The binder covers a largely nonpolar surface of a DUF4150 domain-containing protein from Alphaproteobacteria, where strands run beside a proline-rich loop and an asparagine-bearing turn. Structures and outcomes here are all computed, with none measured in an experiment.

Target sequence: MPQTIIMKGQQHTFPVGTVGGNLTIATIHPASGNITYVLPPPPPMPAVPVVAPLPGGTVFNMVLPVNGNAVTVINNTTSGLSCTY

Starting binder: SKEYSKESKRFLKSAKDLFKQQESRIKDLSKGGIEFSGLSPEERKNFLKSLAKQLVIIFELIKDYIKKNDPKLYKELKKIYDKIKKWLKKNQ

Backbone model:
Amino acid sequence: MPQTIIMKGQQHTFPVGTVGGNLTIATIHPASGNITYVLPPPPPMPAVPVVAPLPGGTVFNMVLPVNGNAVTVINNTTSGLSCTY
Amino acid sequence: SKEYSKESKRFLKSAKDLFKQQESRIKDLSKGGIEFSGLSPEERKNFLKSLAKQLVIIFELIKDYIKKNDPKLYKELKKIYDKIKKWLKKNQ
Repeated sequence: MPQTIIMKGQQHTFPVGTVGGNLTIATIHPASGNITYVLPPPPPMPAVPVVAPLPGGTVFNMVLPVNGNAVTVINNTTSGLSCTY
Repeated sequence: SKEYSKESKRFLKSAKDLFKQQESRIKDLSKGGIEFSGLSPEERKNFLKSLAKQLVIIFELIKDYIKKNDPKLYKELKKIYDKIKKWLKKNQ
């Protein structure tokens, strides 16, 4: 399964067609901060970032249904993020 | 015309899946699944409140487009949206 590591303070954009189904986003170790994702709708609808605030000191994962859309994941947490698809 | 793009269909599928995920999470708050392992029940609730508020905003932005182009999907999402709003009022 493909994997992308997003270092703390960094972001990554998965292009259209790269993630055909779900993207699993997980912290590598216990962390705090925000995971933000942007799943841009087609114009004229505006892109709205979704901010997932982590409670401090937890290992966390979430499943994001990407379904072939482009998506940007922004790592404002204290951990690397493992993104698998 | 009645056409909407491949991009719109992919986005609306993801929107539908996000709303269904949230509906399921609210119904089964105490369990949380793998996504929320390690969160206390209160942490899980607060996290889900944050996501729910953002999904409400997304629905308000896309509702007219969906209603025009996919009325069946609109009705489906509206039902979930109403449940999410009721849950938010109950849980402040």

Each round alters the working design, meaning the best so far, and is compared with it. Changed residues are always the binder's, and the residues they touch are the target's.

Q: What do Ser8Arg, Phe36Trp, Gln54Tyr and Ile57Tyr do? Ser8 in the first helix grazes Pro42, and Phe36 in the loop rests on Phe60. In the second helix, Gln54 meets Val50 and hydrogen-bonds to the Val51 backbone, while Ile57 has no steady partner.

A: They come out far behind in the prediction. Tyr57 bonds to the Pro46 backbone, but Tyr54 loses the Val51 bond and Trp36 leaves Phe60. The added bulk may unseat the binder from the strands.

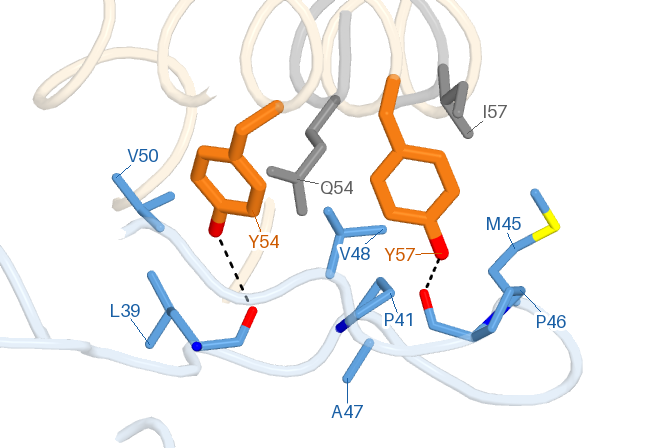
Gln54Tyr and Ile57Tyr near target Pro46, Val48 and Val50, with the old binder overlaid on the new pose (old side chains gray, new orange, target blue). In every panel, a dashed line is a polar contact in that particular model; the discussion ignores those that don't recur across predictions.

Q: What about Asp17Tyr and Arg25Met in the first helix? Asp17 lies against Pro65 and bonds to Asn67, and Arg25 brushes Val63.

A: They are predicted to diminish binding sharply. Tyr17 keeps Pro65 but loses the Asn67 bond, a plausible cost, and Met25 has no lasting contact.

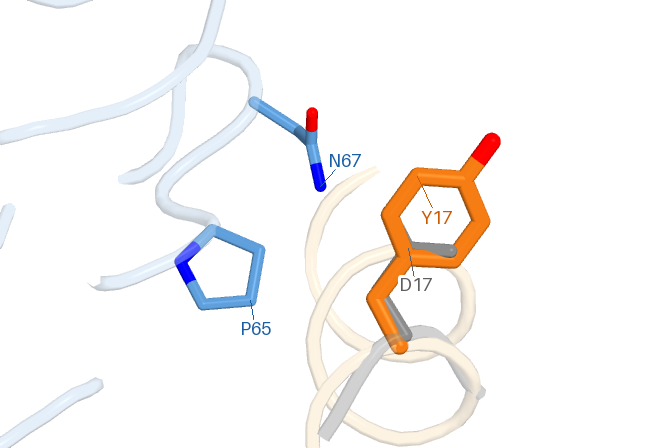
Asp17Tyr beside target Pro65 and Asn67.

Q: How do Glu7Lys, Arg10Asp, Asp17Tyr and Leu51Tyr fare? Arg10 bonds to Gly68 and Asn69, and Asp17 to Asn67. Glu7 skims Pro42 and Asn69, and Leu51 skims Val50 and Val51.

A: They are expected to hurt badly. No reliable binding position emerges, so contacts cannot explain the result.

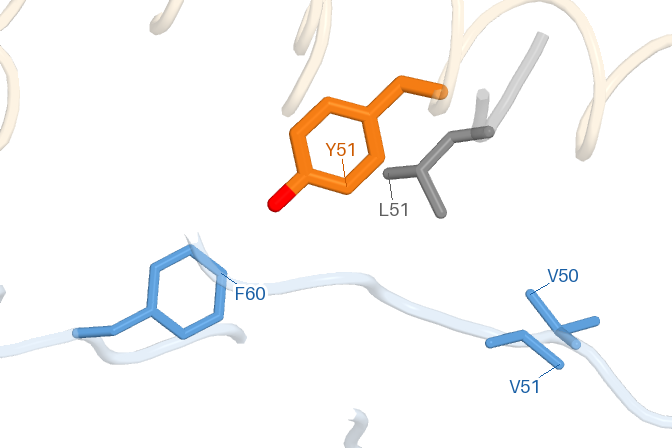
Leu51Tyr near target Val50, Val51 and Phe60, with the variant overlaid on the earlier pose.

Q: What follows from Gly38Tyr and Gln54Leu? Gly38, in the loop, is just within reach of Thr58, and Gln54 bonds to the Val51 backbone.

A: The pair falls far behind in the prediction. Tyr38 meets Thr58, and Leu54 lies on both Val50 and Val51 but cannot make the bond. Replacing a flexible glycine may also strain the loop.

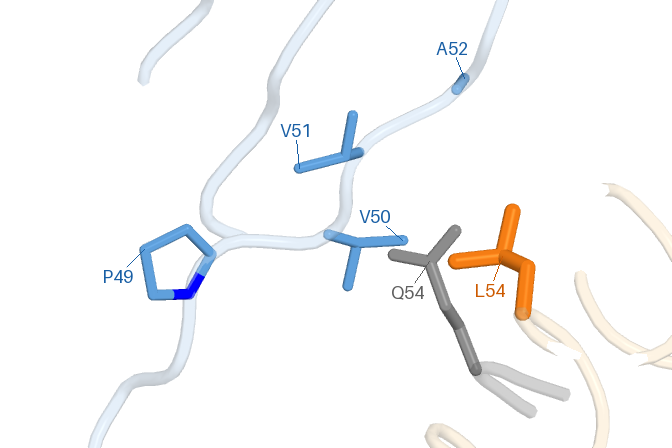
Gln54Leu beside target Val50 and Val51.

Q: And Phe11Trp with Leu51His? Phe11 sits on Pro40, Pro41 and Pro42, while Leu51 only skims Val50 and Val51.

A: This round comes out ahead in the prediction and becomes the working design. Trp11 extends to target Met45 and bonds to the backbone of target Leu39, while His51 bonds to Tyr37. Both new rings offer polar nitrogens the old side chains lacked, and either could contribute.

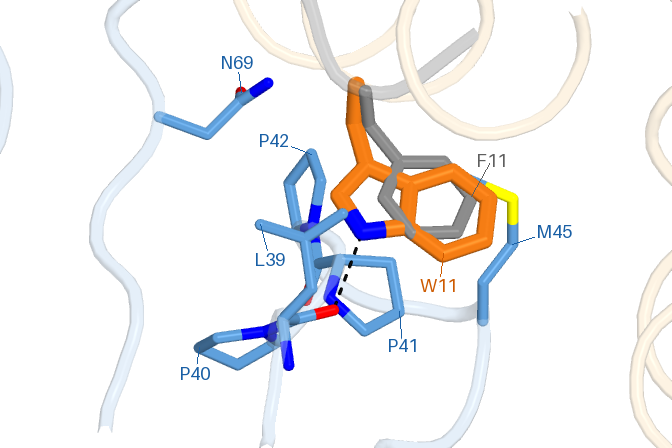
Phe11Trp against target Leu39, Pro40, Pro41, Pro42 and Met45.

Q: What happens with Arg10Leu, Trp11Met, Asp17His and Leu61Trp? Arg10 and Asp17 bond to the asparagine turn, Trp11 covers the prolines, and Leu61 touches Pro46.

A: A large loss of binding is predicted, and the binder's placement is uncertain. Disturbing several contacts around the turn at once may be responsible.

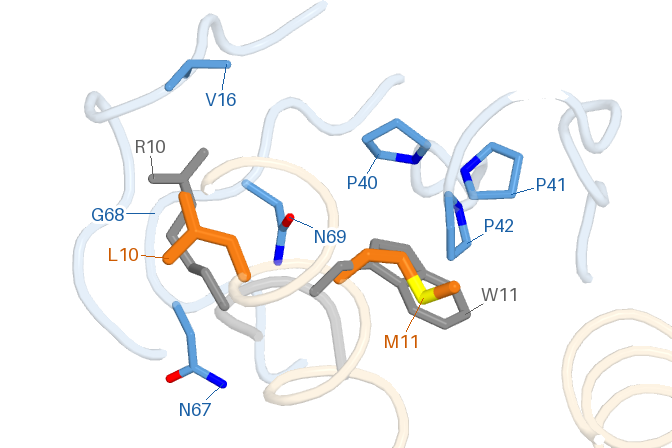
Trp11Met and Arg10Leu near target Pro40, Pro41 and Asn69.

Q: Where do Leu18Phe, Leu39Ala, Phe47Leu and Ser50His lead? Leu18 touches Pro65 and Ser50 touches Pro53. Binder Leu39 meets Pro55, Thr58 and Phe60, and Phe47 meets Ala52 and Phe60.

A: They land far behind in the prediction. Phe18 shifts to Tyr37 and Leu64, and His50 bonds to the Val51 backbone. However, neither Ala39 nor Leu47 reaches Phe60, and binder Trp11 loses its hydrogen bonds, suggesting a poorer overall fit.

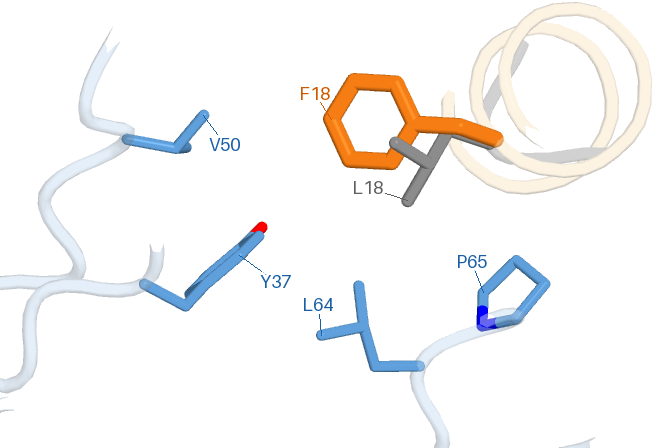
Leu18Phe among target Tyr37, Leu64 and Pro65.

Q: What of Arg10Asp and Leu39Phe? Arg10 lies along Asn67, Gly68 and Asn69, and binder Leu39 along Pro55, Thr58 and Phe60.

A: These are expected to hurt greatly. Phe39 keeps the same partners, but Asp10 retains only its backbone bond to Asn69. Aspartate is probably too short to cover the turn.

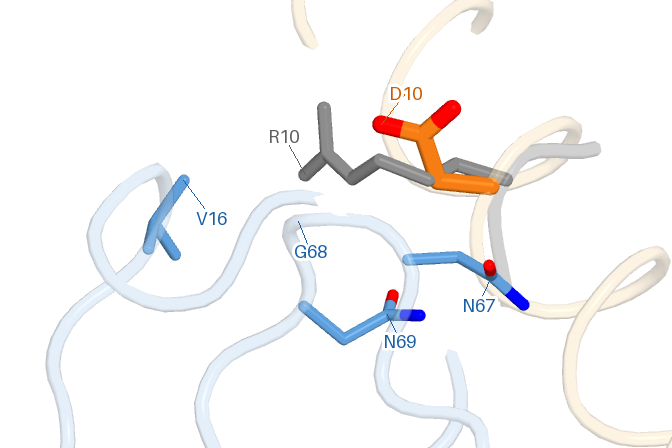
Arg10Asp beside target Asn67, Gly68 and Asn69.

Q: How about Lys13Arg, Asp17Glu, Gln54Glu and Ile62Tyr? Lys13 touches Asn67, Asp17 bonds to it, Gln54 rests on Val50, and Ile62 in the second helix meets Met45.

A: They are predicted to boost binding, and all carry forward into the working design. The first three keep their partners, while Tyr62 spans Pro41, Met45 and Pro46 and bonds to the Pro46 backbone. A ring with a hydroxyl plausibly suits this proline-rich loop, though its share is not isolated.

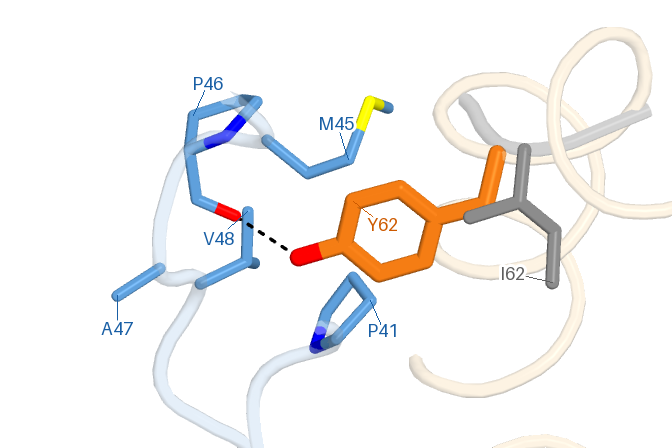
Ile62Tyr against target Pro41, Met45 and Pro46.

Q: What do Glu17Trp, Ile34Phe, Glu54Arg and Tyr62Trp bring? Glu17 bonds to Asn67, the backbone of loop residue Ile34 to Asn61, and Tyr62 to Pro46. Glu54 touches Val50.

A: The prediction puts them far behind. Arg54 still meets Val50, but those hydrogen bonds all disappear, which larger rings apparently cannot offset.

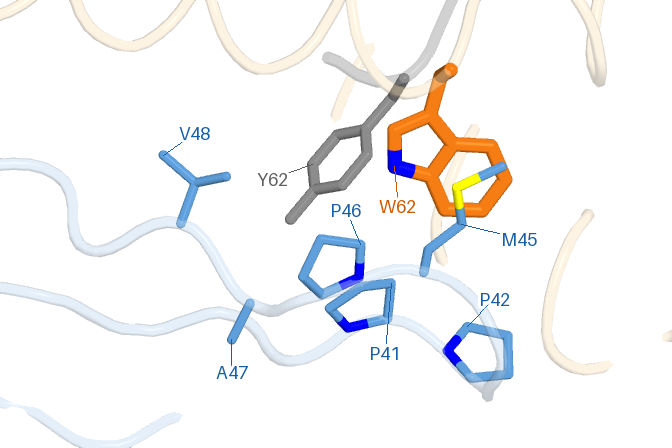
Tyr62Trp near target Pro41, Met45 and Pro46.

Q: What is the effect of Gln21Ile and Ile57Asp? Gln21, in the first helix, bonds to the Val63 backbone, while Ile57 has no regular partner.

A: Predicted binding diminishes greatly. Ile21 touches Pro65 but has no amide to bond with the strand. Asp57 stays clear of the target and might destabilize the binder's own helix.

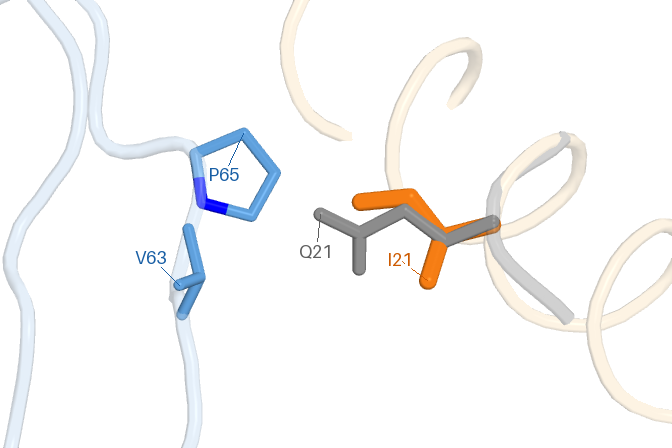
Gln21Ile beside target Val63 and Pro65.

Q: How does the design take Arg10Lys, Leu39Tyr, Leu61Met and Tyr62Thr? Arg10 meets Gly68 and Asn69, binder Leu39 meets Pro55 and Phe60, Leu61 meets Pro46 and Val48, and Tyr62 spans Pro41, Met45 and Pro46.

A: It comes out far behind in the prediction. The first three keep their partners, but Thr62 reaches only Met45, making the lost ring and its bond the likeliest cause.

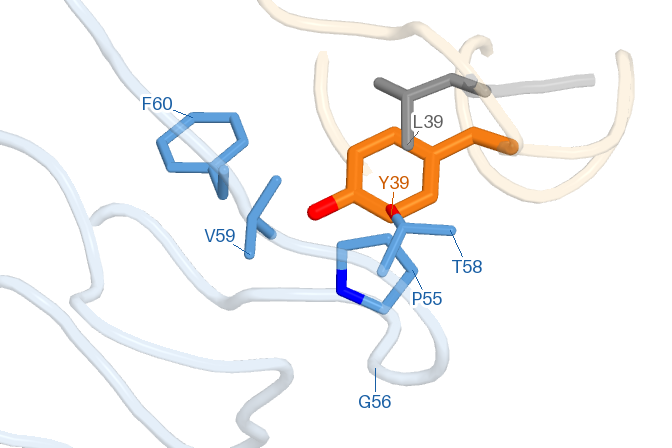
Leu39Tyr near target Pro55, Thr58 and Phe60.

Q: What about Arg13Phe and Glu17Leu? Arg13 touches Asn67, and Glu17 bonds to it while resting on Pro65.

A: They are expected to hurt. Phe13 still meets Asn67 and Leu17 still meets Pro65, but the bond is gone. The exposed asparagine probably prefers polar neighbors.

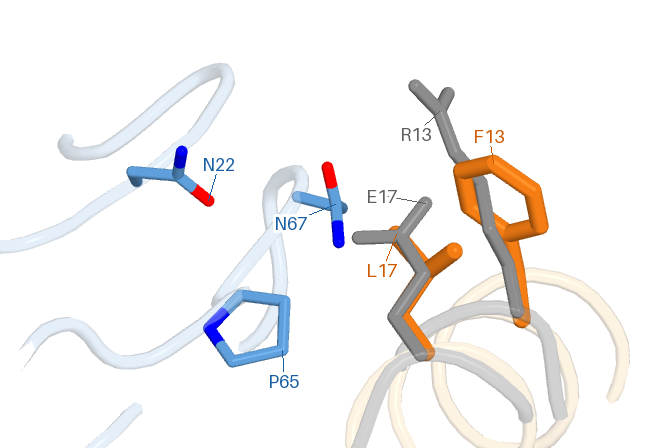
Glu17Leu and Arg13Phe beside target Pro65 and Asn67.

Q: And Arg13Lys with Glu54Asn? Arg13 lies against Asn67, and Glu54 against Val50.

A: This pair is predicted to diminish binding. Both contacts persist, and Asn54 adds a bond to the Val51 backbone. Binder Ile34 and Glu35 lose contacts with the strand at target Asn61 and Met62, which may outweigh it.

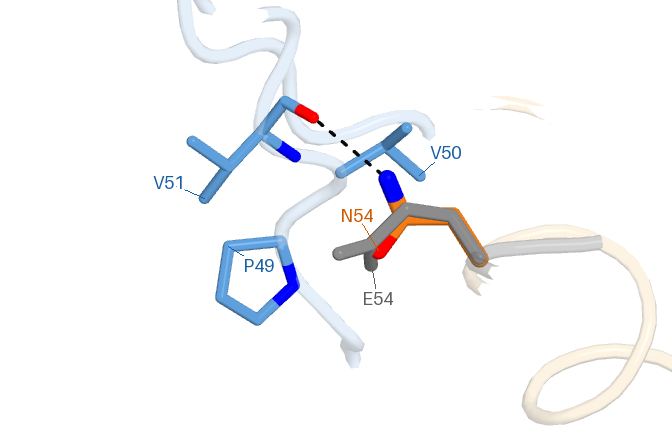
Glu54Asn beside target Val50 and Val51.

Q: What comes of Tyr4Leu, Ser14Lys, Ile34Val and Tyr65Leu? Ser14 bonds to Asn67, Asn69 and the backbone of Pro65 and Val66. Tyr4 grazes Pro43, Ile34 meets Asn61, and Tyr65 covers Pro41 and Met45.

A: They are expected to hurt severely, and no dependable pose is found. Lysine may not fit where the small serine nestles, though the other changes could also matter.

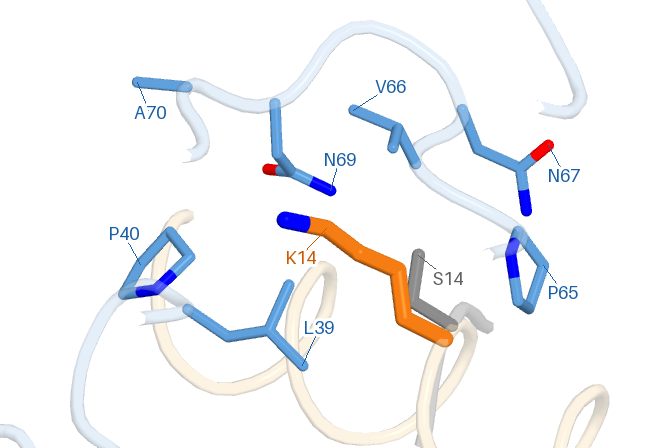
Ser14Lys near target Pro65, Val66, Asn67 and Asn69.

Q: How do Trp11Ala and Leu39Asp fare? Trp11 covers Pro40 and Pro41 and bonds to the target's Leu39 backbone. The binder's own Leu39 touches Pro55 and Phe60.

A: They come out about level in the prediction, and the working design stays. Ala11 meets Pro41 and Pro42, and Asp39 keeps Pro55. New contacts from binder Glu7, Ser8 and Arg10 may compensate. Tryptophan therefore seems dispensable here.

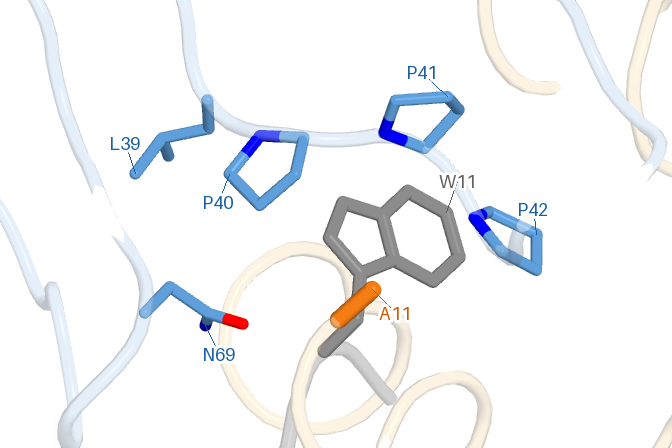
Trp11Ala beside target Pro40, Pro41 and Pro42.

Q: What do Leu29Ile and Glu54Asn do? Leu29, in the loop, makes no steady contact, and Glu54 touches Val50.

A: They fall behind in the prediction. Ile29 stays off the target, and Asn54 again bonds to Val51. Both rounds with this asparagine trail, hinting that glutamate suits better, though the contacts do not show why.

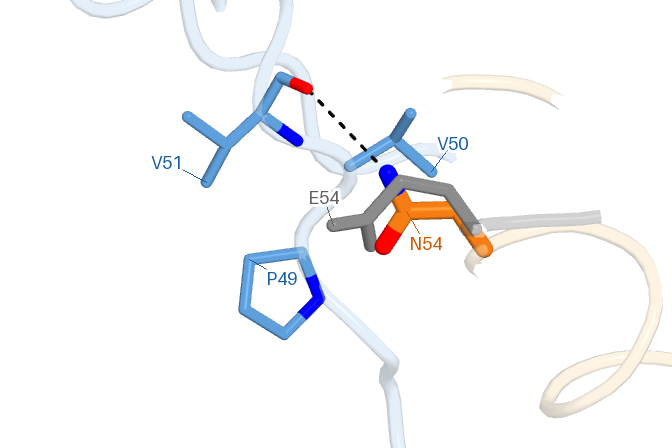
Glu54Asn near target Pro49, Val50 and Val51.

Q: What if Arg13Glu and Glu17Arg swap charges along the first helix? Both old residues meet Asn67, with Glu17 bonding to it.

A: The swap is predicted to diminish binding. Glu13 still touches Asn67 and Arg17 bonds to it, so the contacts leave the loss unexplained.

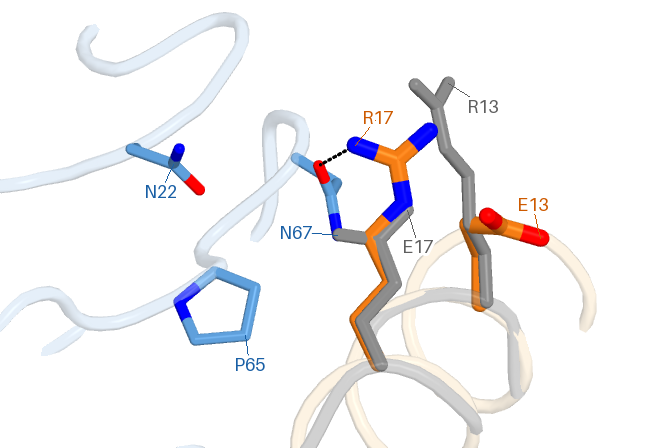
Glu17Arg and Arg13Glu beside target Pro65 and Asn67.

Q: What follows from Glu17Val and Tyr65Glu? Glu17 bonds to Asn67, and Tyr65 in the second helix covers Pro41 and Met45.

A: The design drops far behind in the prediction. Val17 keeps only Pro65, and Glu65 only Met45. Losing a hydrogen bond and putting a charge against nonpolar residues probably both cost something.

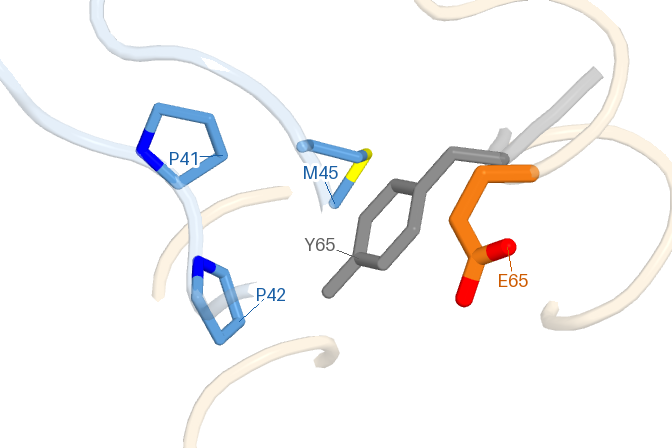
Tyr65Glu near target Pro41, Pro42 and Met45.

The best design overall carries Phe11Trp, Lys13Arg, Asp17Glu, Leu51His, Gln54Glu and Ile62Tyr. It comes out ahead of the start in the prediction, with a confidently modelled interface.

Final sequence: SKEYSKESKRWLRSAKELFKQQESRIKDLSKGGIEFSGLSPEERKNFLKSHAKELVIIFELYKDYIKKNDPKLYKELKKIYDKIKKWLKKNQ

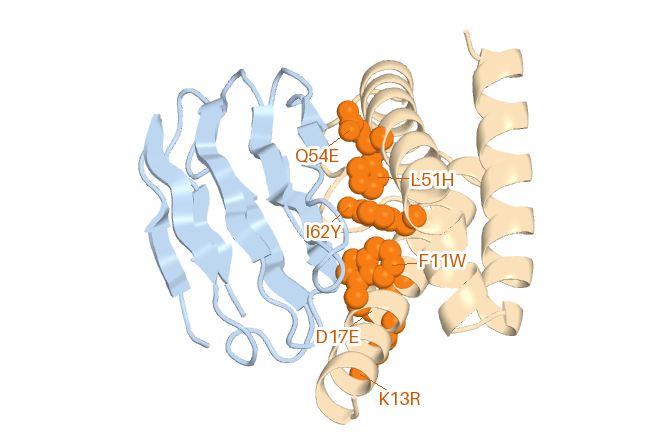
The final complex, with the target pale blue, the binder pale orange and side chains that differ from the start as orange spheres.

Q: What does this target want from a binder?

A: Along the target's Val63 to Asn69 stretch, the predictions favor polar binder side chains: a long Arg10, Arg13, a small Ser14, an acid at position 17 and Gln21. Over the target's proline-rich loop, they favor binder Tyr62 and Tyr65, with Leu61 alongside. On the strands, the favored arrangement has binder His51 bonding to target Tyr37, Glu54 beside target Val50, and the backbone of Ile34 and Glu35 bonding to target Asn61. Binder positions 11 and 39 tolerate smaller residues, at least together.

Most of these preferences are inferred from grouped changes. They argue against nonpolar or aromatic residues at binder position 17, aspartate at 10, removing the tyrosines at 62 and 65, and adding bulk at the expense of hydrogen bonds.